The target is a DUF739 family protein from Dialister invisus, possibly a single domain of it: MVNLKKLNQSIIQSGVKKEYIAKELGITSQALYNKLKGKVEFKVSEVYNISKILRLTQEDITSIFFTQNVEFKSTKKVR

The starting binder is a nanobody (VHH): DVQLQASGGGSVQAGGSLRLSCVASQNISHFILLGWYRQVPGSQRERVALIWDDVIIYAGSVEGRFTISRDNAKNSIYLQMNNLKPEDSAVYYCRAADDDSYWGQGTQVTVSS

Predicted complex (target, then binder):
């Protein structure tokens, strides 16, 4: 479950235009709008890319995209 | 199209251990999300343990008892479940996702008190 309220607030705070986000995700502006309204789910790849565009911390990613009560552990990437 | 096959479920007494395995039909190194979810009848499927890129996230209820891992050479994802409790009883599902989301069929875990 995505916290859409917090996601939209993060976009506003970042100053990044929604048109730019849609372009970087490879989707139309209408498609992004539908996802931000909760009509269509974000793909996992889109969550990854929008997190990078908005420069979200791991805490932000967890609170926006992984809204269950989970403890976060960091681990080095396995190649 | 990716096929995921989950196994390792069963019945154990409380305090026991089980190890779940999920074998993919192809290489898993490119997936952004790998993980385990569980579901009890009448409830939503809940996240148990995830590998999100290079970060591991556990549900609070399993922290310190469950360990997720992966073996890219075997196209496999594992869940080591220790100190099992009756509330851990559920059907467990593995997932791999990037642009598309693939789910394994469930494996039943039953923990007797």
């Amino acid at each position: 479950m995505v916290n859409l309220k917090k996601l939209n607030q993060s976009i506003i705070q970042s100053g990044v235009k929604k048109e730019y986000i849609a372009k970087e995700l490879g989707i139309t502006s209408q498609a992004l709008y539908n996802k931000l309204k909760g009509k269509v789910e974000f793909k996992v790849s889109e969550v990854y890319n929008i997190s990078k565009i908005l420069r979200l911390t791991q805490e932000d990613i967890t609170s926006i995209f992984f809204t269950q009560n989970v403890e976060f552990k960091s681990t080095k990437k396995v190649r | 199209d990716v096929q995921l096959q989950a196994s390792g479920g069963g019945s154990v007494q409380a305090g026991g251990s089980l190890r779940l395995s999920c074998v993919a039909s192809q290489n898993i190194s490119h997936f952004i999300l790998l993980g385990w979810y569980r579901q009890v009848p009448g409830s939503q499927r809940e996240r148990v343990a995830l590998i999100w890129d290079d970060v591991i996230i556990y549900a609070g209820s399993v922290e310190g008892r469950f360990t997720i891992s992966r073996d890219n050479a075997k196209n496999s994802i594992y869940l080591q479940m220790n100190n099992l409790k009756p509330e851990d009883s559920a059907v467990y599902y593995c997932r791999a996702a990037d642009d598309d989301s693939y789910w394994g069929q469930g494996t039943q875990v039953t923990v007797s008190s």

The site includes the target's helical residues V44, S45, V47, Y48, Q58 and I61 and a loop bearing F66 and Q68. Much of it is nonpolar, with polar side chains and backbone groups available for hydrogen bonds. The binder meets it with all three CDRs and part of its framework. Residues are numbered sequentially along each chain, not by an antibody scheme.

Every structure and effect here is computed, and none is measured. Each variant is compared with the parent sequence, the best binder so far.

What do V55L in CDR2 and D98S in CDR3 do together?

Prediction: Expected affinity is about the same, so the parent sequence stays. V55 rests against target Q58 and F72, whereas L55 keeps only Q58. S98, like D98, hydrogen-bonds backbone to backbone with target V44 and S45. The pose shifts, and binder R47 gains a hydrogen bond to the backbone of target T67.

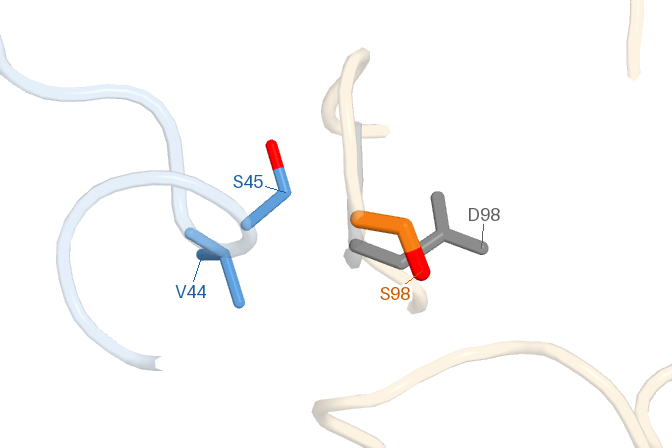
D98S beside target V44 and S45, with the old side chain gray, the new one orange and target residues blue. The close-ups each come from a single predicted structure, whose polar contacts are dashed; the discussion ignores those that don't recur across predictions.

What happens when D98S is paired with A59F in CDR2?

Prediction: The pair is expected to enhance affinity greatly and becomes the parent sequence. A59 only grazes target N69 and V70, but the larger F59 lies against target F66 and V70. S98 keeps the backbone bonds to target V44 and S45. Added nonpolar contact plausibly contributes, though this variant cannot separate the two substitutions.

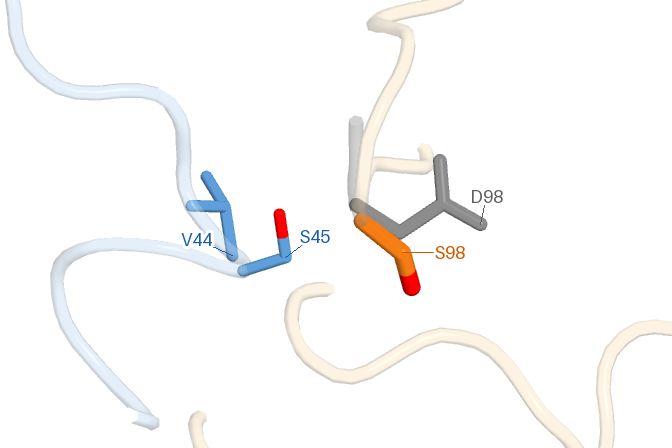
D98S with target V44 and S45.

How does Y58F, which removes a hydroxyl in CDR2, fare?

Prediction: The calculation has no clear preference, and Y58 stays. The residue's backbone hydrogen bond moves from target E71 to Q68, and binder L33 gains contact with target F66. Both rings bond through the main chain, which may be why the hydroxyl matters little.

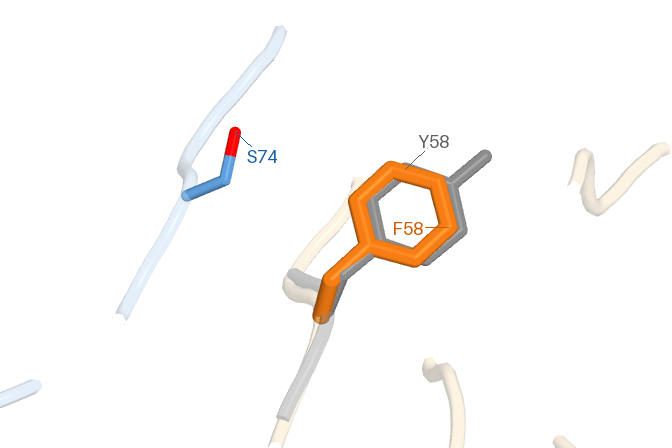
Y58F near target S74, with the old binder laid onto the new pose.

What is the effect of V55I and I57V, both in CDR2?

Prediction: The variant is inferior by the score and is dropped. I55 still meets target Q58 but lacks the contact V55 makes with target F72. V57 remains on target F66, with one carbon fewer than isoleucine to cover it. Either change could be responsible.

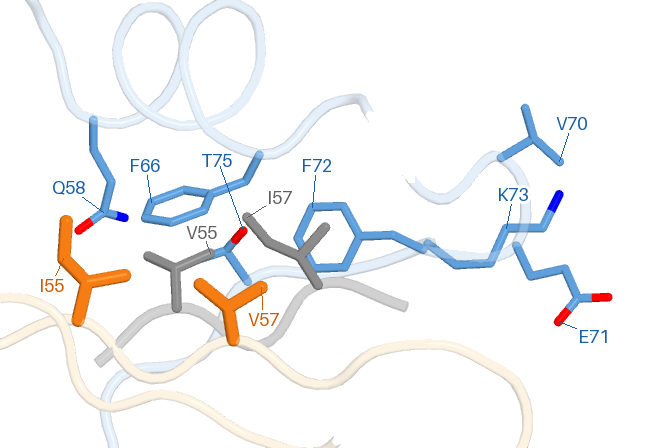
V55I and I57V among target residues including Q58, F66 and F72.

What follows from D53Y in CDR2 together with R95M in CDR3?

Prediction: Expected affinity is much lower, and neither substitution is kept. In the parent sequence, D53 lies against target Y48 and R95 only brushes target V44. The variant has no reliable pose, so contacts cannot explain the result.

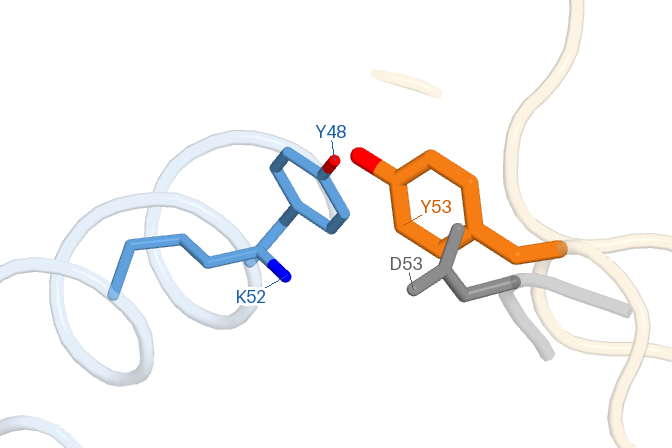
D53Y near target Y48 and K52, with the variant laid onto the earlier design's pose.

How does W52F, a smaller aromatic in CDR2, compare?

Prediction: It is favored by the calculation and joins the parent sequence. W52 touches target Y48, I61 and F66. F52 keeps these and also reaches target V44 and V47, while binder L33 gains contact with target F66. The single ring seems to fit this nonpolar patch better than the bulkier indole.

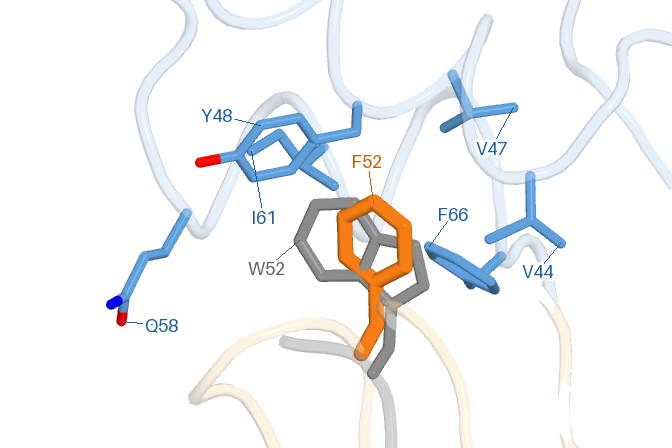
W52F with target V44, V47, Y48, Q58, I61 and F66.

What does F52S do at the same position?

Prediction: It is expected to hurt severely, so F52 stays. Phenylalanine spans target V44, V47, Y48, I61 and F66, whereas the serine variant cannot be placed with confidence. A small polar side chain probably leaves this patch unfilled.

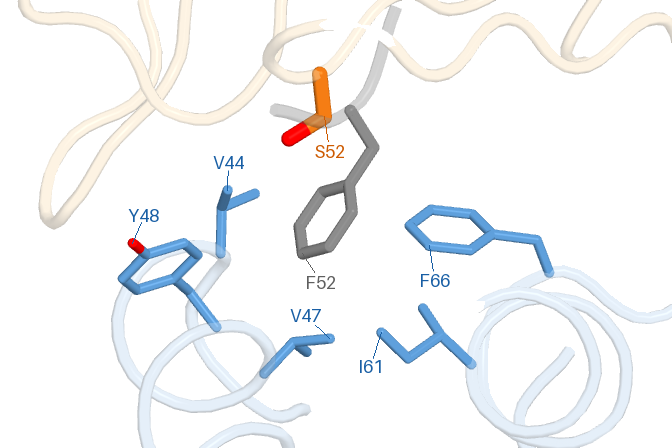
F52S near target V44, V47, Y48, I61 and F66, with the variant laid onto the earlier design's pose.

How does R95G in CDR3 fare?

Prediction: Expected affinity falls, and R95 is retained. The arginine makes only glancing contact with target V44, and glycine has no consistent partner on the target. So little lost contact hardly explains the result. R95 may instead support the shape of CDR3.

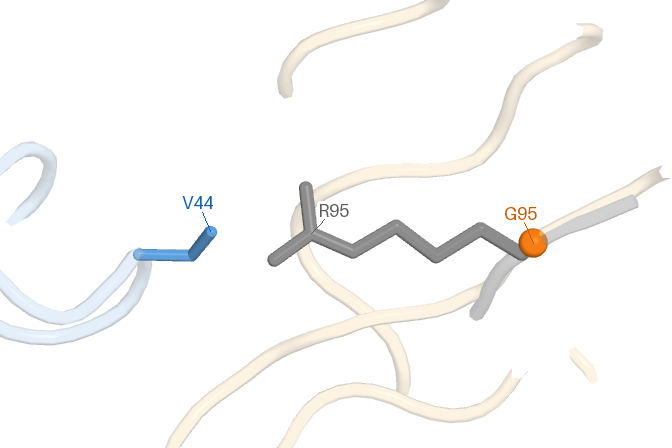
R95G beside target V44.

What about D99G, further along CDR3?

Prediction: The calculation disfavors it, and D99 stays. The aspartate hydrogen-bonds to target S45, while glycine merely skims target K43 and S45 in a shifted pose. The carboxylate, a good acceptor for a serine hydroxyl, likely helps hold the loop in place.

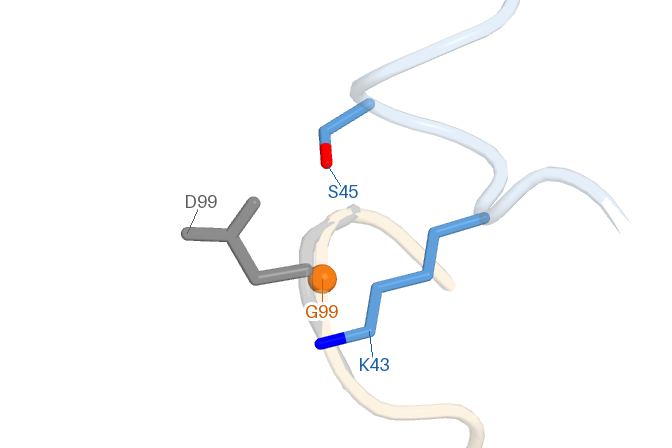
D99G with target K43 and S45.

What happens when L33F in CDR1 accompanies F52S?

Prediction: The variant is far inferior by the score and is set aside. In the parent sequence, L33 touches target V44 and F66, both part of the patch covered by binder F52. No dependable pose emerges for the variant. F52S alone is already strongly disfavored, so this shows only that L33F does not rescue it.

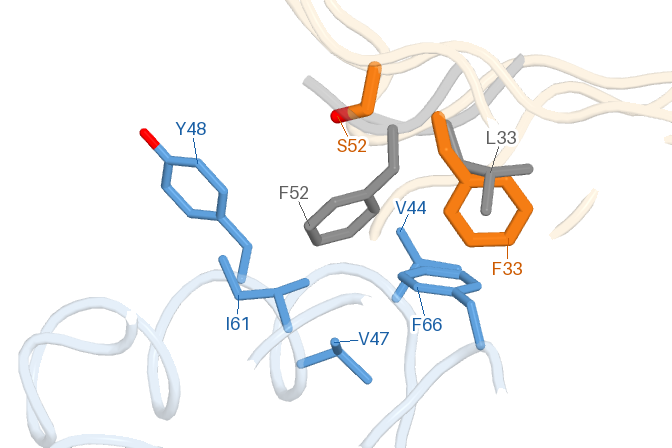
F52S and L33F near target V44, Y48 and F66, with the variant laid onto the earlier design's pose.

What does S98D, restoring the starting residue, do?

Prediction: It is expected to reduce affinity, so S98 stays. Serine makes backbone hydrogen bonds with target V44 and S45, but aspartate here keeps only the bond to S45. This isolates a benefit of serine in the current parent sequence. A small neutral side chain may let the backbones pair more easily, although D98 manages both bonds in the starting binder.

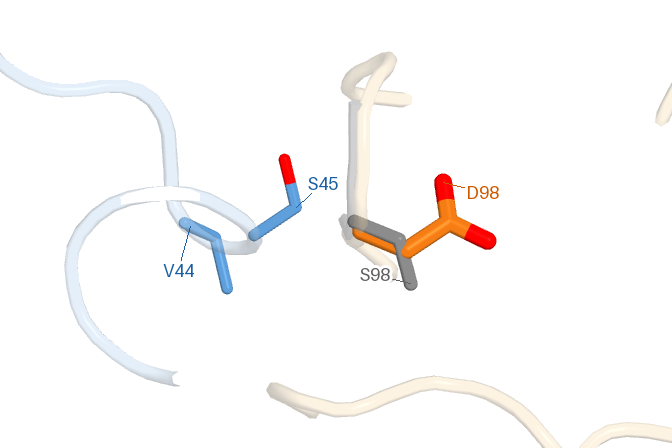
S98D with target V44 and S45.

How do L50W and V55S in CDR2 fare together?

Prediction: Expected affinity drops sharply, and the parent sequence stands. W50 meets target F66 as L50 does, and S55 trades packing against target Q58 for a hydrogen bond to it. However, binder L33 loses target F66 and binder F52 loses target I61. Disturbed nonpolar packing may outweigh the new bond, with neither substitution singled out.

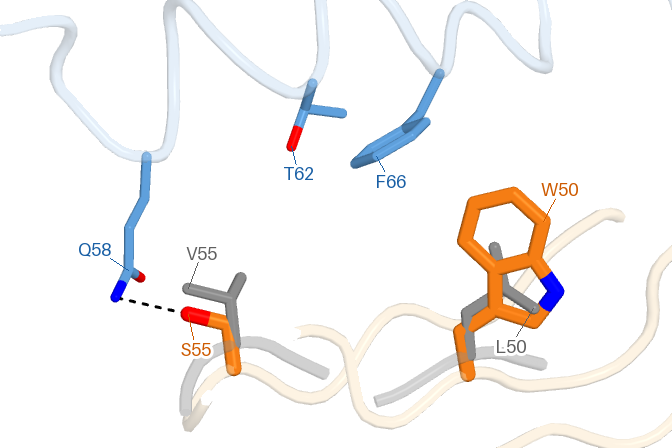
V55S and L50W with target Q58, T62 and F66.

What is the effect of Y58H in CDR2 with A97E in CDR3?

Prediction: The pair is disfavored by the calculation and is not kept. H58 preserves the bond from its backbone to target Q68. E97 still touches target V44, but brings a charge to a nonpolar contact. Binder L33 loses target F66, and binder S98 loses its backbone bond to target S45. Crowding at position 97 is one possible cause.

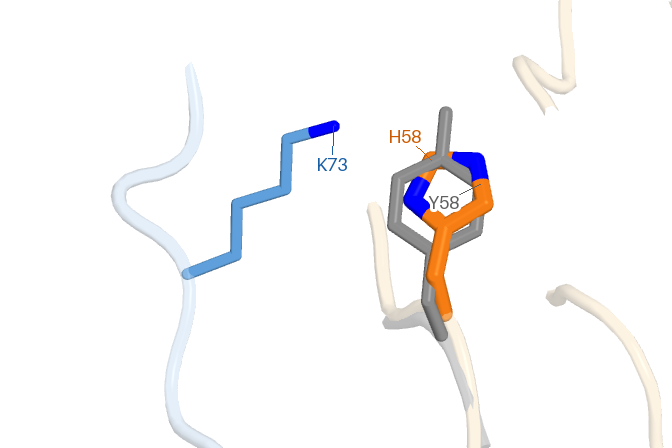
Y58H near target K73, with the old binder laid onto the new pose.

What do I32F in CDR1 and D53L in CDR2 do?

Prediction: They are expected to reduce affinity greatly and are discarded. F32 touches target V44, S45 and Y48 just as I32 does, and L53 replaces D53 against target Y48. The partners are unchanged, leaving the loss unexplained.

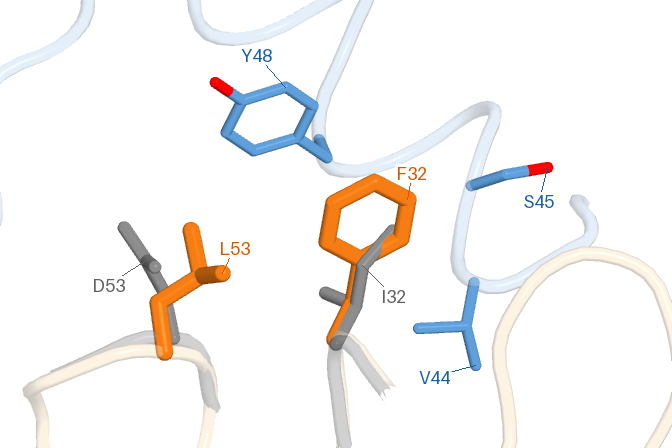
I32F and D53L with target V44, S45 and Y48, the old binder laid onto the new pose.

How does D53L fare alongside S98M?

Prediction: This variant is far inferior by the score, so the parent sequence remains. L53 stays against target Y48. M98 keeps the backbone bond to target S45 but not to V44, and binder F52 also loses target V44. This echoes S98D and suggests limited room at position 98, though D53L may share the cost.

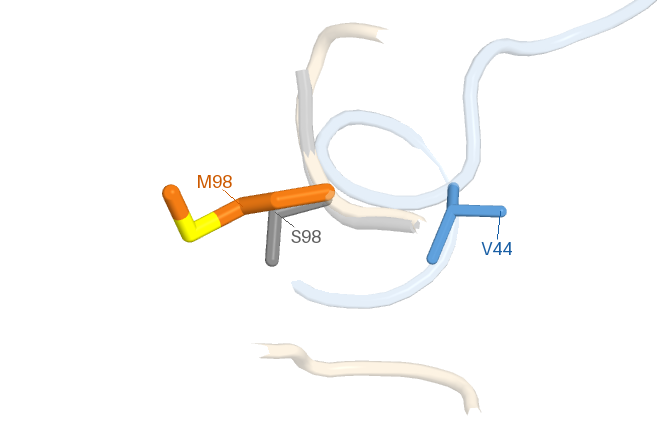
S98M near target V44, with the old binder laid onto the new pose.

What follows from L33I in CDR1 with F52M in CDR2?

Prediction: The calculation strongly disfavors the pair, and it is dropped. I33 retains target V44 and F66, while M52 keeps the phenylalanine's partners except target V44. Binder I56 and D99 gain hydrogen bonds to target Q58 and the S45 backbone, respectively. Yet binder A97 loses target V44, and binder S98 loses its bond to target S45. A flexible methionine may brace this region less well than a ring, but L33I could also contribute.

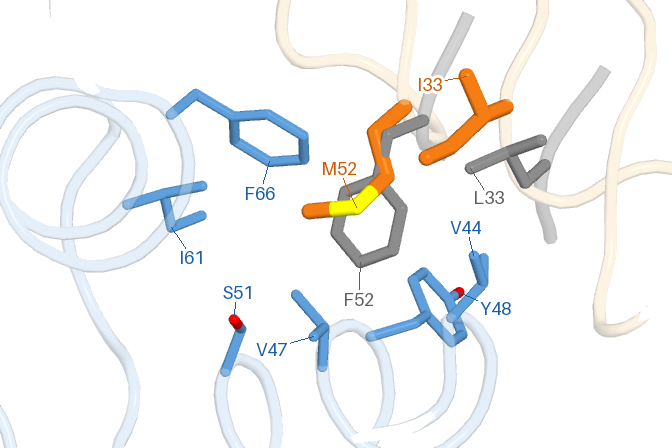
F52M and L33I among target V44, V47, Y48, S51, I61 and F66.

What does A97V do in CDR3?

Prediction: It is expected to hurt greatly, so A97 stays. Valine still touches target V44, but the pose shifts and binder S98 and D99 both lose their hydrogen bonds to target S45. As in the A97E variant, a larger side chain seems to push the loop away from that serine.

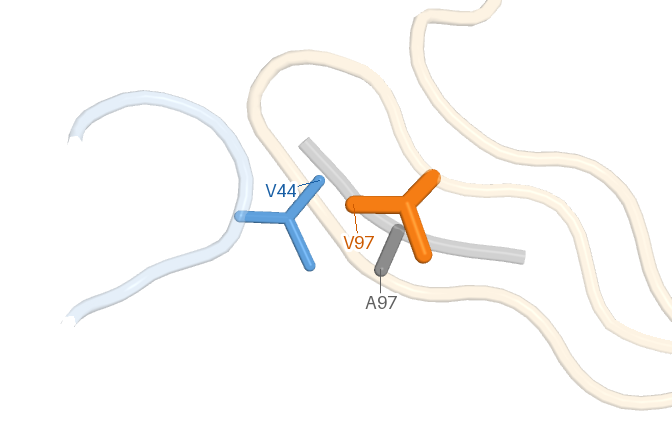
A97V beside target V44.

How do D54K and V55L in CDR2 fare together?

Prediction: Expected affinity is higher, and the variant becomes the parent sequence. D54 grazes target Q58, and K54 has no lasting target contact. L55 keeps the contact of V55 with target Q58 and extends to target I61. That added packing may help, but so may the charge reversal, and V55L gave no gain when paired with D98S earlier.

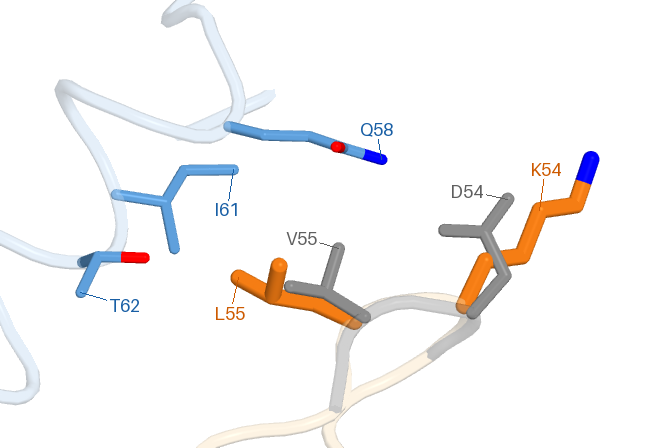
V55L and D54K with target Q58, I61 and T62.

The best design overall carries W52F, D54K, V55L, A59F and D98S. It is far superior to the starting binder by the score, and its modelled interface is confident.

Its sequence is: DVQLQASGGGSVQAGGSLRLSCVASQNISHFILLGWYRQVPGSQRERVALIFDKLIIYFGSVEGRFTISRDNAKNSIYLQMNNLKPEDSAVYYCRAASDDSYWGQGTQVTVSS

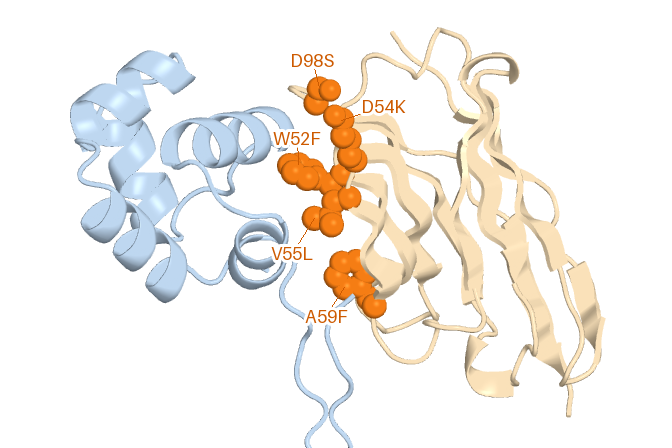
The whole final complex, with the target pale blue, the binder pale orange and side chains that differ from the start as orange spheres.

On this target, the predictions favor close nonpolar packing beside a short run of hydrogen bonds. Binder position 52 does best with phenylalanine, covering target V44, V47, Y48, I61 and F66. Binder L33, L50, I57 and F59 gather around target F66, I32 lies against target V44, S45 and Y48, and L55 reaches target Q58 and I61. The gains with F59, K54 and L55 all come from paired substitutions.

In CDR3, the predictions favor a small alanine at 97, serine at 98 for backbone pairing with target V44 and S45, and aspartate at 99 to bond with target S45. They also favor keeping binder R95, despite its scant contact. Position 58 accepts tyrosine or phenylalanine.

They disfavor serine at binder position 52, glycine at 95 or 99, and larger side chains at 97 or 98. Every variant replacing binder D53 with a bulkier, less polar residue also fares much worse, although each carries a second substitution.